Biochemist: The target is an M91 family zinc metallopeptidase from Streptomyces: MGNARTLRISVGLAVLTTLSSVGLITGTAPSAQALISVSPQASSAFGKCMKNYRAEDESGDPLNIVRYLEFNPHNVKIVLNNGAPQDPGDSFTRPADDDWADAQNGSGTDSVIAWNSTDTRPMSDGPRRDPCAQLYHEMAHALDMARGTLNLHWCRGAPRIQTDEVVAVFAENAYRSYRNLPTRTAYGTESGPAKLPDSVDDC

The starting nanobody, with residues numbered sequentially, is: QVQLVESGGGLVQAEGSLRLSCLVSGDPDDMNDIGWYRQAPGKQREFVARIINDDRKFYADSVRGRFTISKDNSKKTLYLQMGSLQPEDTAVYYCRLLDWRAYWGQGTQVTVSS

Backbone model:
């Protein structure tokens, strides 16, 4: 309804036409810091991932997710959810005000990422977790929430996986490929791993 | 549990000043994303000012140059210094902390008379 139009054409119409690439560059702080707030306990691990994402040539943010979060008026807060060695935490993203409607209807909303910054556990049918790849996955959710484009329907080409998770795993895989990490071919479900579709467009 | 309590609102004449405070209690993980919002009668709640981490401050265009946000982590208190107040600044002012979720205060009324 509004976020995709705003981000691609209308928000930046005057800025994009006159300052499209320059506006993006000049709109960031000198260190290219995202407008992402982070708890103190996550700050060091987040900084390591951000060095990867925000390399000056922008190669570490292959889908521009971090850059788009900086343009979007909705904020993202990262909190640490490492848990304990015998009971490690999971990473997930939620709307900050529990406003799942605004996450889906084009209005957009702020989000909170709970992030396990040390998670290297194997996945059930995939490669070992990587904390920065996982954070990029969660940032894809946060971007959909910020745009109001979160899609919780089952993916038509992969009917045991919700579309938002297909989108996020494809974002994660773009980062994994750029970093020469093994990519995911499946997504874990309650009934076992489900094969990813060939493309997000198959949803 | 995390609670936010605003204070410092009241009636003030145009061009006057007020200082709002927001006391954060309970055990939030941090105060690294905390700010002020306001809602005038019959209008949607709108952003006023936000401080991220300890140093990045953001302001709505309507208040930039007139309002200053600050915080004191040791007192767990967020402040909004409001100067050059206008009748259009009349609203209920809310404190908001973004932590594991958004936490909101009950609000404090600011009324600017002409």
């Amino acid at each position: 309804m509004g976020n995709a139009r705003t981000l691609r054409i209308s928000v930046g119409l005057a800025v994009l036409t006159t300052l499209s690439s320059v506006g993006l560059i000049t709109g960031t702080a000198p260190s290219a810091q995202a407008l992402i707030s982070v708890s103190p306990q996550a700050s060091s691990a987040f900084g390591k991932c951000m060095k990867n994402y925000r390399a000056e040539d922008e190669s570490g943010d292959p889908l521009n997710i971090v850059r788009y979060l900086e343009f979007n008026p909705h904020n993202v807060k990262i909190v640490l959810n490492n848990g304990a060695p015998q009971d490690p935490g999971d990473s997930f993203t939620r709307p900050a005000d529990d406003d799942w409607a605004d996450a889906q209807n084009g209005s957009g909303t702020d989000s909170v990422i709970a992030w396990n910054s040390t998670d290297t556990r194997p996945m059930s049918d995939g490669p070992r977790r990587d904390p920065c790849a996982q954070l990029y996955h969660e940032m894809a959710h946060a971007l959909d929430m910020a745009r109001g484009t979160l899609n919780l329907h089952w993916c038509r080409g992969a009917p045991r996986i919700q579309t938002d998770e297909v989108v996020a795993v494809f974002a994660e895989n773009a980062y994994r490929s750029y970093r020469n990490l093994p990519t995911r071919t499946a997504y874990g479900t309650e009934s076992g791993p489900a094969k990813l579709p060939d493309s997000v467009d198959d949803c | 549990q995390v609670q936010l309590v605003e204070s410092g609102g009241g009636l003030v004449q145009a061009e006057g000043s007020l200082r709002l405070s927001c006391l954060v209690s309970g055990d939030p993980d941090d105060m690294n994303d905390i700010g002020w919002y306001r809602q005038a009668p019959g209008k949607q709640r709108e952003f006023v000012a936000r401080i991220i981490n300890d140093d990045r401050k953001f302001y709505a265009d309507s208040v930039r140059g007139r309002f200053t946000i600050s915080k004191d982590n040791s007192k767990k208190t967020l402040y909004l210094q409001m100067g050059s107040l206008q009748p259009e600044d009349t609203a209920v002012y809310y404190c908001r902390l973004l932590d594991w979720r958004a936490y909101w205060g009950q609000g404090t009324q600011v009324t600017v008379s002409s």

Everything said here about structures and binding comes from computational prediction, not measurement.

The first mutant changes the nanobody's Asn32 to Asp and Arg101 to Glu. How does it fare?

Structural biologist: It scores far below the starting design. In CDR1, Asn32 hydrogen-bonds to the backbone of target Val38, while Arg101 in CDR3 forms a salt bridge with target Asp98 and lies near the like-charged Arg94. The mutant has no reliable placement on the target. The added negative charges may be unwelcome, but their effects cannot be separated.

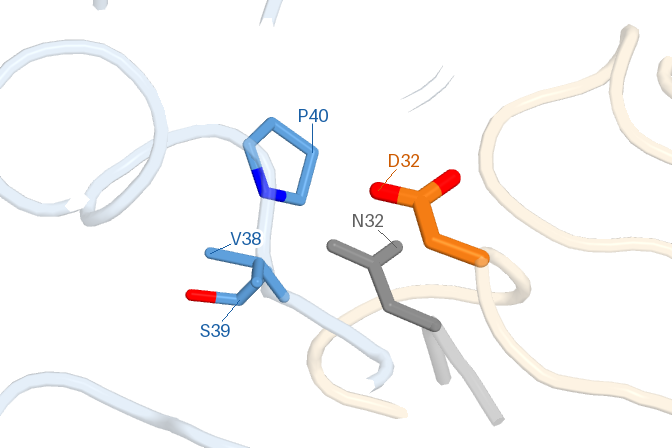
Asn32 to Asp beside target Val38, Ser39 and Pro40, with the old side chain gray, the new one orange and target residues blue. Only one of the repeated predictions is pictured each time, with dashes for its possible hydrogen bonds; the description keeps to bonds found in a majority of the models.

Biochemist: What about Arg56 to Ile with Ala102 to Ser?

Structural biologist: Predicted affinity is much lower, and the binding mode becomes uncertain. Arg56 in CDR2 only grazes target Gln33, Ala34 and Leu35. Ala102 in CDR3 rests against target Ala96, their backbones hydrogen-bonded. A polar serine might suit that spot poorly, though either mutation could be responsible.

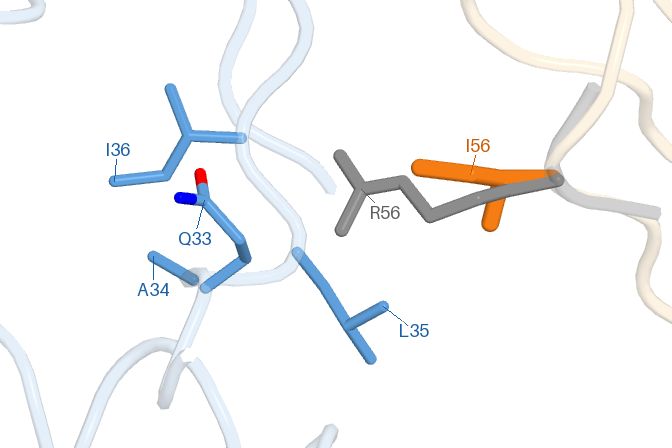
Arg56 to Ile, overlaid on the earlier pose near target Gln33, Ala34 and Leu35.

Biochemist: And Phe58 to Met with Leu98 to Asn?

Structural biologist: The pair is predicted to be strongly deleterious, leaving no dependable pose. Phe58 in CDR2 leans on target Leu35. Leu98 in CDR3 nestles against target Lys77, Ala96 and Val112, with a backbone hydrogen bond to Lys77. Asparagine is plausibly too polar for that largely aliphatic patch.

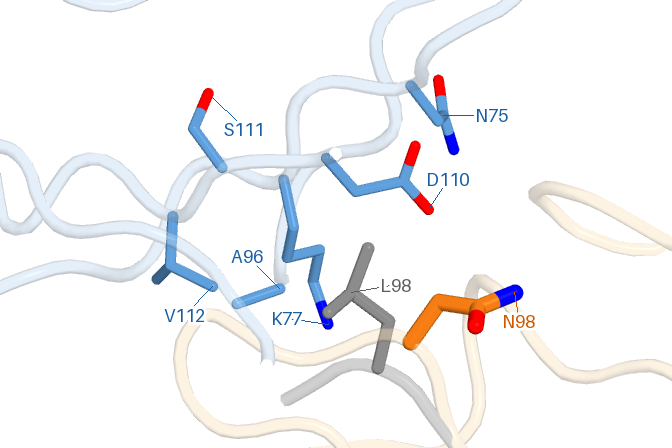
Leu98 to Asn, overlaid on the earlier pose near target Lys77, Ala96 and Val112.

Biochemist: How do Ile52 to Leu and Arg101 to Gln compare?

Structural biologist: Together they are predicted to be neutral, so the starting design stays. Position 52 in CDR2 trades contact with target Ser37 for Leu35, which the nanobody's Arg50 now also meets. Gln101 just brushes target Arg94, Ala96 and Val112. Losing both the repulsion from Arg94 and the attraction to target Asp98 may roughly balance out.

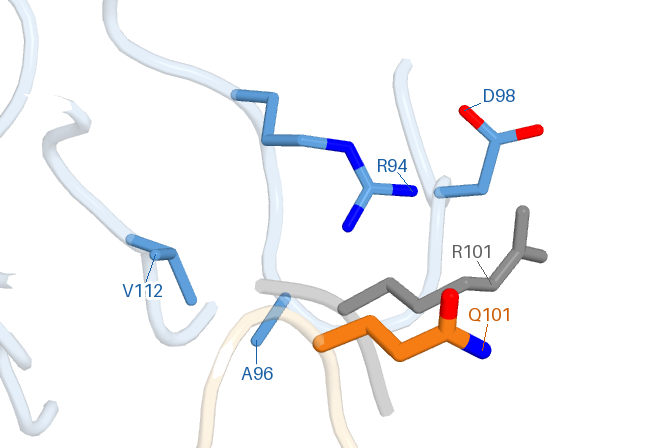
Arg101 to Gln near target Arg94, Ala96, Asp98 and Val112.

Biochemist: What happens with Asn32 to Phe and Arg56 to Gln?

Structural biologist: This mutant is far inferior by the score, with no trustworthy docking. A phenyl ring cannot hydrogen-bond to target Val38 as an amide can, and may crowd that segment. That seems a likelier cause than losing Arg56's faint contacts, but neither mutation appears alone.

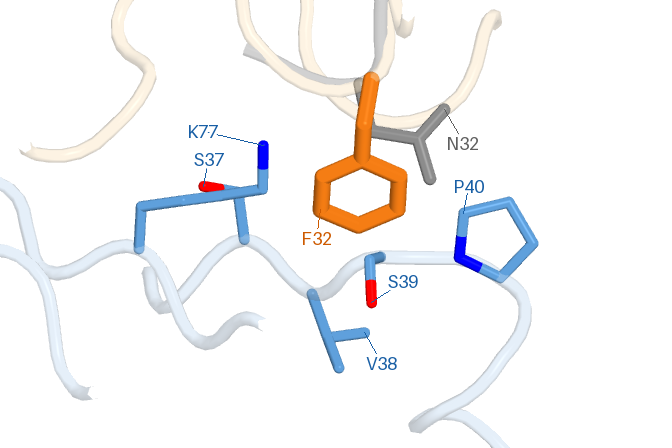
Asn32 to Phe, overlaid on the earlier pose near target Val38, Ser39 and Pro40.

Biochemist: Take Lys57 to Thr with Phe58 to Asn, both in CDR2.

Structural biologist: They are predicted to strengthen binding, and both carry forward into the best design so far. Position 57 has no consistent target contact either way. Asn58 gives up the ring's packing against target Leu35 and only skims Ser31, Ala32 and Leu35. Framework Trp104 gains packing against target Asp97, and Arg56 now lies against target Gln33 and Leu35, hydrogen-bonding to the Gln33 backbone. Perhaps the loop settles better without the ring.

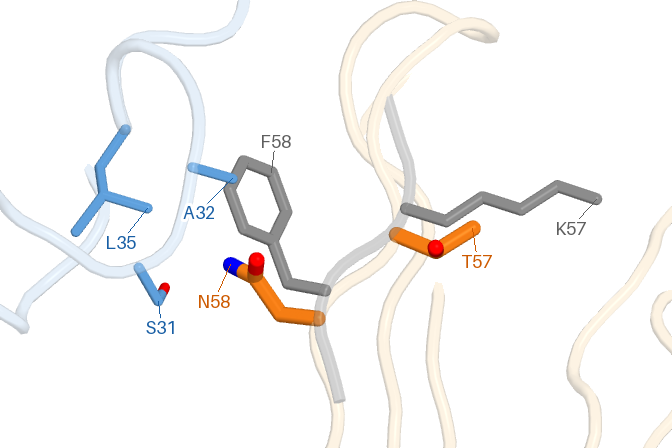
Phe58 to Asn and Lys57 to Thr, with target Ser31, Ala32 and Leu35.

Biochemist: On that background, what do Arg56 to Gln and Arg96 to Ser do?

Structural biologist: They are predicted to weaken binding sharply, and the pose is unresolved. Besides altering Arg56's contact with target Gln33, they remove the CDR3 arginine that forms salt bridges with target Asp97 and Asp110. Serine is short and uncharged, so that loss is a reasonable suspect.

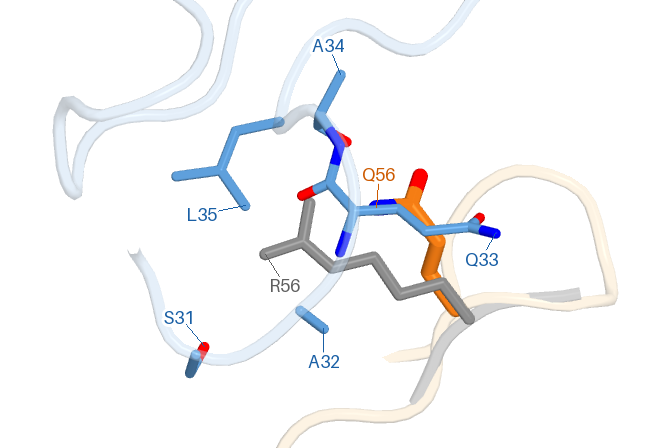
Arg56 to Gln, overlaid on the earlier pose near target Gln33, Ala34 and Leu35.

Biochemist: And Arg56 to Ile with Leu98 to Met?

Structural biologist: This scores above the best design so far and replaces it. Ile56 loses the bond to target Gln33 and scarcely reaches Leu35. Met98 keeps the backbone bond to target Lys77 and the packing against Lys77 and Ala96, but not Val112. Elsewhere, Asp30 gains a hydrogen bond to target Ser39, Asn32 meets Pro40, and Trp100 bonds through its backbone to Arg94. Against that, the nanobody loses Asp33's bond to target Asn75, Asp99's salt bridge to Lys77 and Trp104's packing on Asp97. Flexible methionine may let the loops reseat, though the credit belongs to the pair.

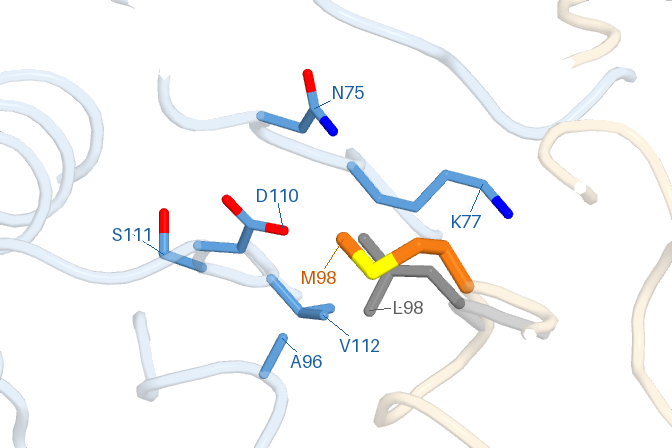
Leu98 to Met among target Lys77, Ala96 and Val112.

Biochemist: What about Arg50 to Lys alone?

Structural biologist: Predicted affinity is lower. Arg50 in CDR2 lies against target Asn75 and hydrogen-bonds to it and to the Gln33 backbone, whereas lysine hardly reaches Asn75. Some contacts appear, including Asp99's salt bridge to target Lys77, but CDR1 loses Asp30's bond to Ser39 and Asn32's contact with Pro40. Since the charge is unchanged, arginine's reach and broad guanidinium group probably matter.

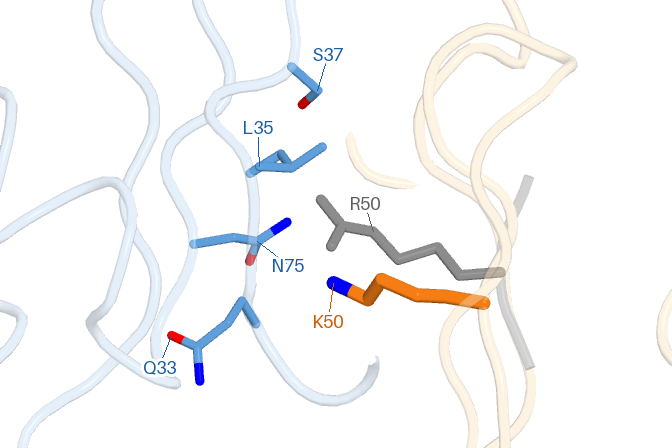
Arg50 to Lys near target Gln33, Leu35 and Asn75.

Biochemist: How does Asn58 to Tyr with Asp99 to Gly fare?

Structural biologist: It scores well below the best design so far, without a credible pose. Asn58 only brushes target Gln33 and Leu35, and Asp99 is similarly loose against Lys77, Val79 and Val112, so those contacts explain little. Glycine might slacken CDR3 or remove useful charge near Lys77.

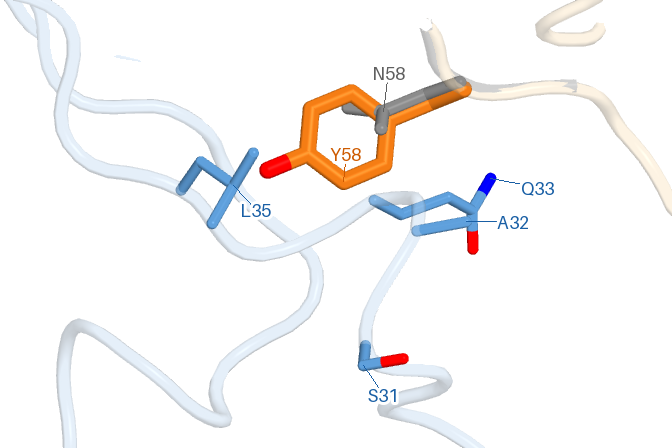
Asn58 to Tyr, overlaid on the earlier pose near target Gln33 and Leu35.

Biochemist: Suppose Tyr59 goes to Asn and Met98 to Leu.

Structural biologist: By the score, that is greatly inferior. Leu98 keeps its hold on target Lys77 but swaps Ala96 for Val112. Asp99 regains its salt bridge to Lys77, while Asp30 loses its bond to target Ser39. These shifts seem small for such a drop. Position 59 in CDR2 has no stable target contact either way, but tyrosine might support the nanobody's fold.

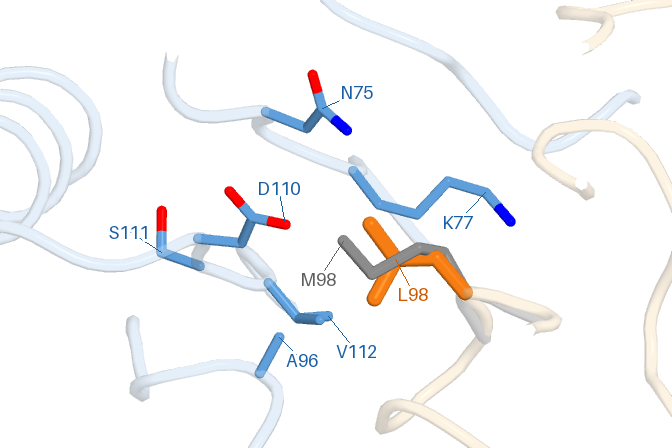
Met98 to Leu among target Lys77, Ala96 and Val112.

Biochemist: And Asn32 to Pro with Asn53 to Asp?

Structural biologist: The combination is predicted to be highly deleterious, and the placement becomes unreliable. Asn32 bonds to the target's Val38 backbone and touches Pro40, while Asn53 in CDR2 grazes Ser37 and Val38. Neither proline nor a charged aspartate side chain can donate a hydrogen bond, which may matter beside exposed backbone.

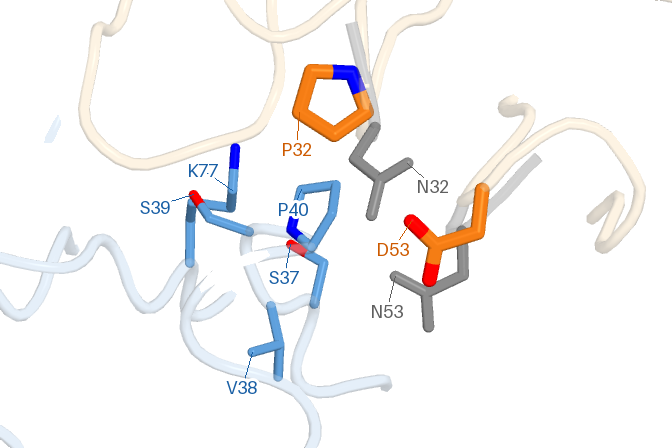
Asn32 to Pro and Asn53 to Asp, overlaid on the earlier pose near target Ser37, Val38 and Pro40.

Biochemist: What does Asp55 to Gly do?

Structural biologist: It is predicted to be beneficial, making this the best design so far. Neither residue makes lasting contact with the target, but nearby Asn53 gains a hydrogen bond to the backbone of target Ile36. Glycine may allow a CDR2 turn that positions Asn53 better.

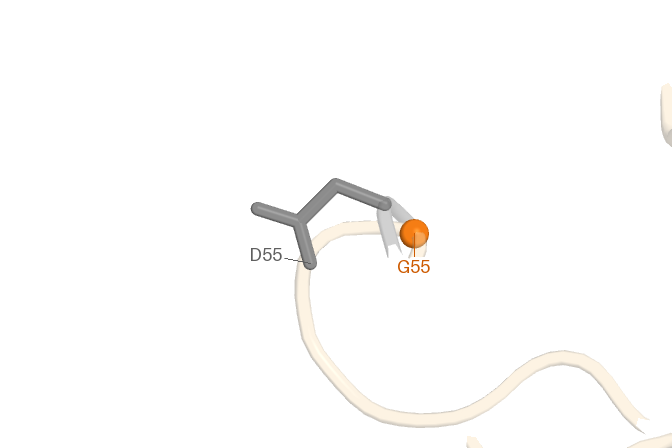
Asp55 to Gly, with no target residue close enough to draw.

Biochemist: From there, what about Asp99 to Asn with Ala102 to Leu?

Structural biologist: Predicted affinity falls steeply. Asp99 forms a salt bridge with target Lys77 in the current design, and neutral asparagine only skims it. Leu102 meets target Asp97 but loses the backbone bond and packing with Ala96. Arg96 and Trp104 both lose their bonds to Asp97, despite new Met98 contacts with target Asn75 and Asp110. The larger leucine may be displacing CDR3, with the lost charge adding to the cost.

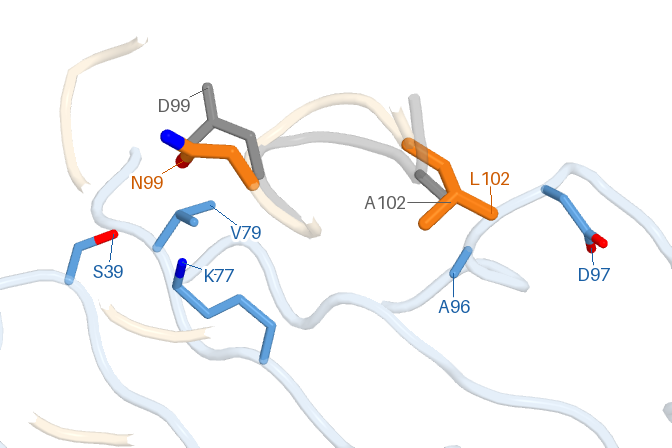
Ala102 to Leu and Asp99 to Asn near target Lys77, Ala96 and Asp97.

Biochemist: And Arg101 to Asn by itself?

Structural biologist: That scores far below the best design so far. Asn101 replaces the like-charge encounter with target Arg94 by a hydrogen bond, and Arg50 gains a salt bridge to target Asp110, among other new contacts. However, Ala102 loses its backbone bond and packing with target Ala96, and Asn32 leaves Pro40. Since glutamine was tolerated alongside Ile52 to Leu, the trouble may be a shifted loop more than the missing charge.

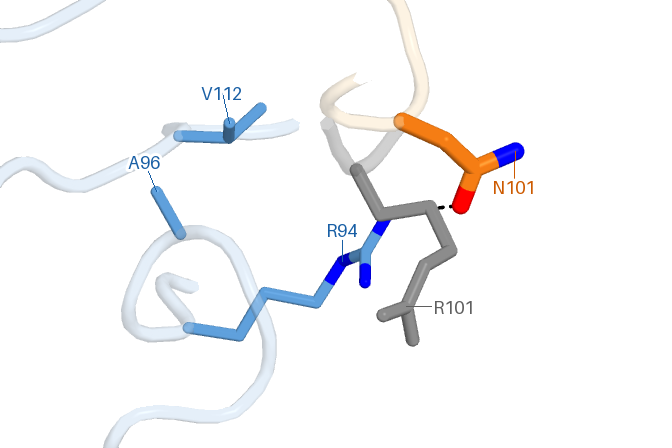
Arg101 to Asn near target Arg94, Ala96 and Val112.

Biochemist: How about Asp30 to Tyr with Asn58 to Ser?

Structural biologist: They are predicted to weaken binding greatly, with no well-defined pose. Asp30 in CDR1 forms a salt bridge with target Lys77, hydrogen-bonds to Ser39 and rests against Pro40. Asn58 by now bonds to the target's Gln33 backbone. Tyrosine lacks the charge and serine may lack the reach, so both could contribute.

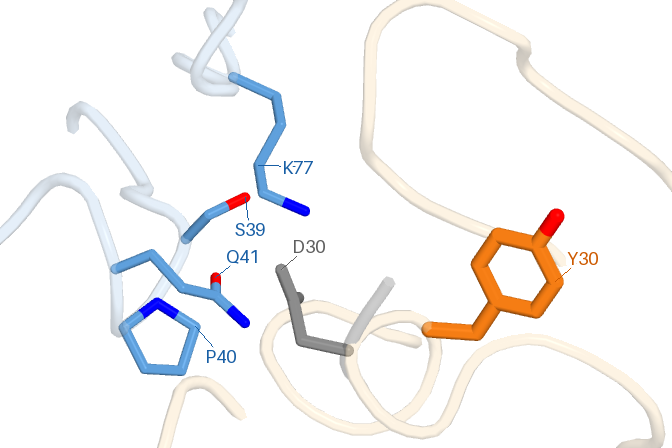
Asp30 to Tyr, overlaid on the earlier pose near target Ser39, Pro40 and Lys77.

Biochemist: Which design comes out best overall?

Structural biologist: The one carrying Asp55 to Gly, Arg56 to Ile, Lys57 to Thr, Phe58 to Asn and Leu98 to Met. It scores far above the start, with a confidently predicted interface: QVQLVESGGGLVQAEGSLRLSCLVSGDPDDMNDIGWYRQAPGKQREFVARIINDGITNYADSVRGRFTISKDNSKKTLYLQMGSLQPEDTAVYYCRLMDWRAYWGQGTQVTVSS

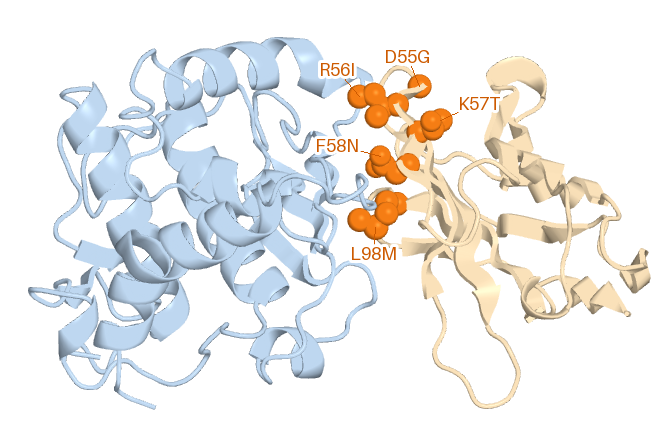
The final complex, with the target pale blue, the nanobody pale orange and side chains that differ from the start as orange spheres.

Biochemist: So what does this target want from a binder?

Structural biologist: The predictions favor polar partners along the target's Gln33 to Pro40 loop. The nanobody's Asn32, Asn53 and Asn58 bond to its backbone, Asp33 bonds to Ser37, and Ile52 covers Leu35 and Ser37. Glycine at 55 seems to help indirectly, and arginine is preferred over lysine at 50, facing target Asn75.

They also favor matched charges, with Asp30 and Asp99 at target Lys77, and Arg96 between target Asp97 and Asp110. CDR3 supplies nonpolar packing through Met98 against target Lys77 and Ala96, Trp100 across Val79, Asn81 and Ala114, and a small Ala102 whose backbone pairs with Ala96.

They disfavor asparagine at 101, despite its new hydrogen bond. With less certainty, since these mutations come in pairs, they argue against replacing Asn32, removing the charges at 30, 96 or 99, putting a polar residue at 98, or enlarging Ala102.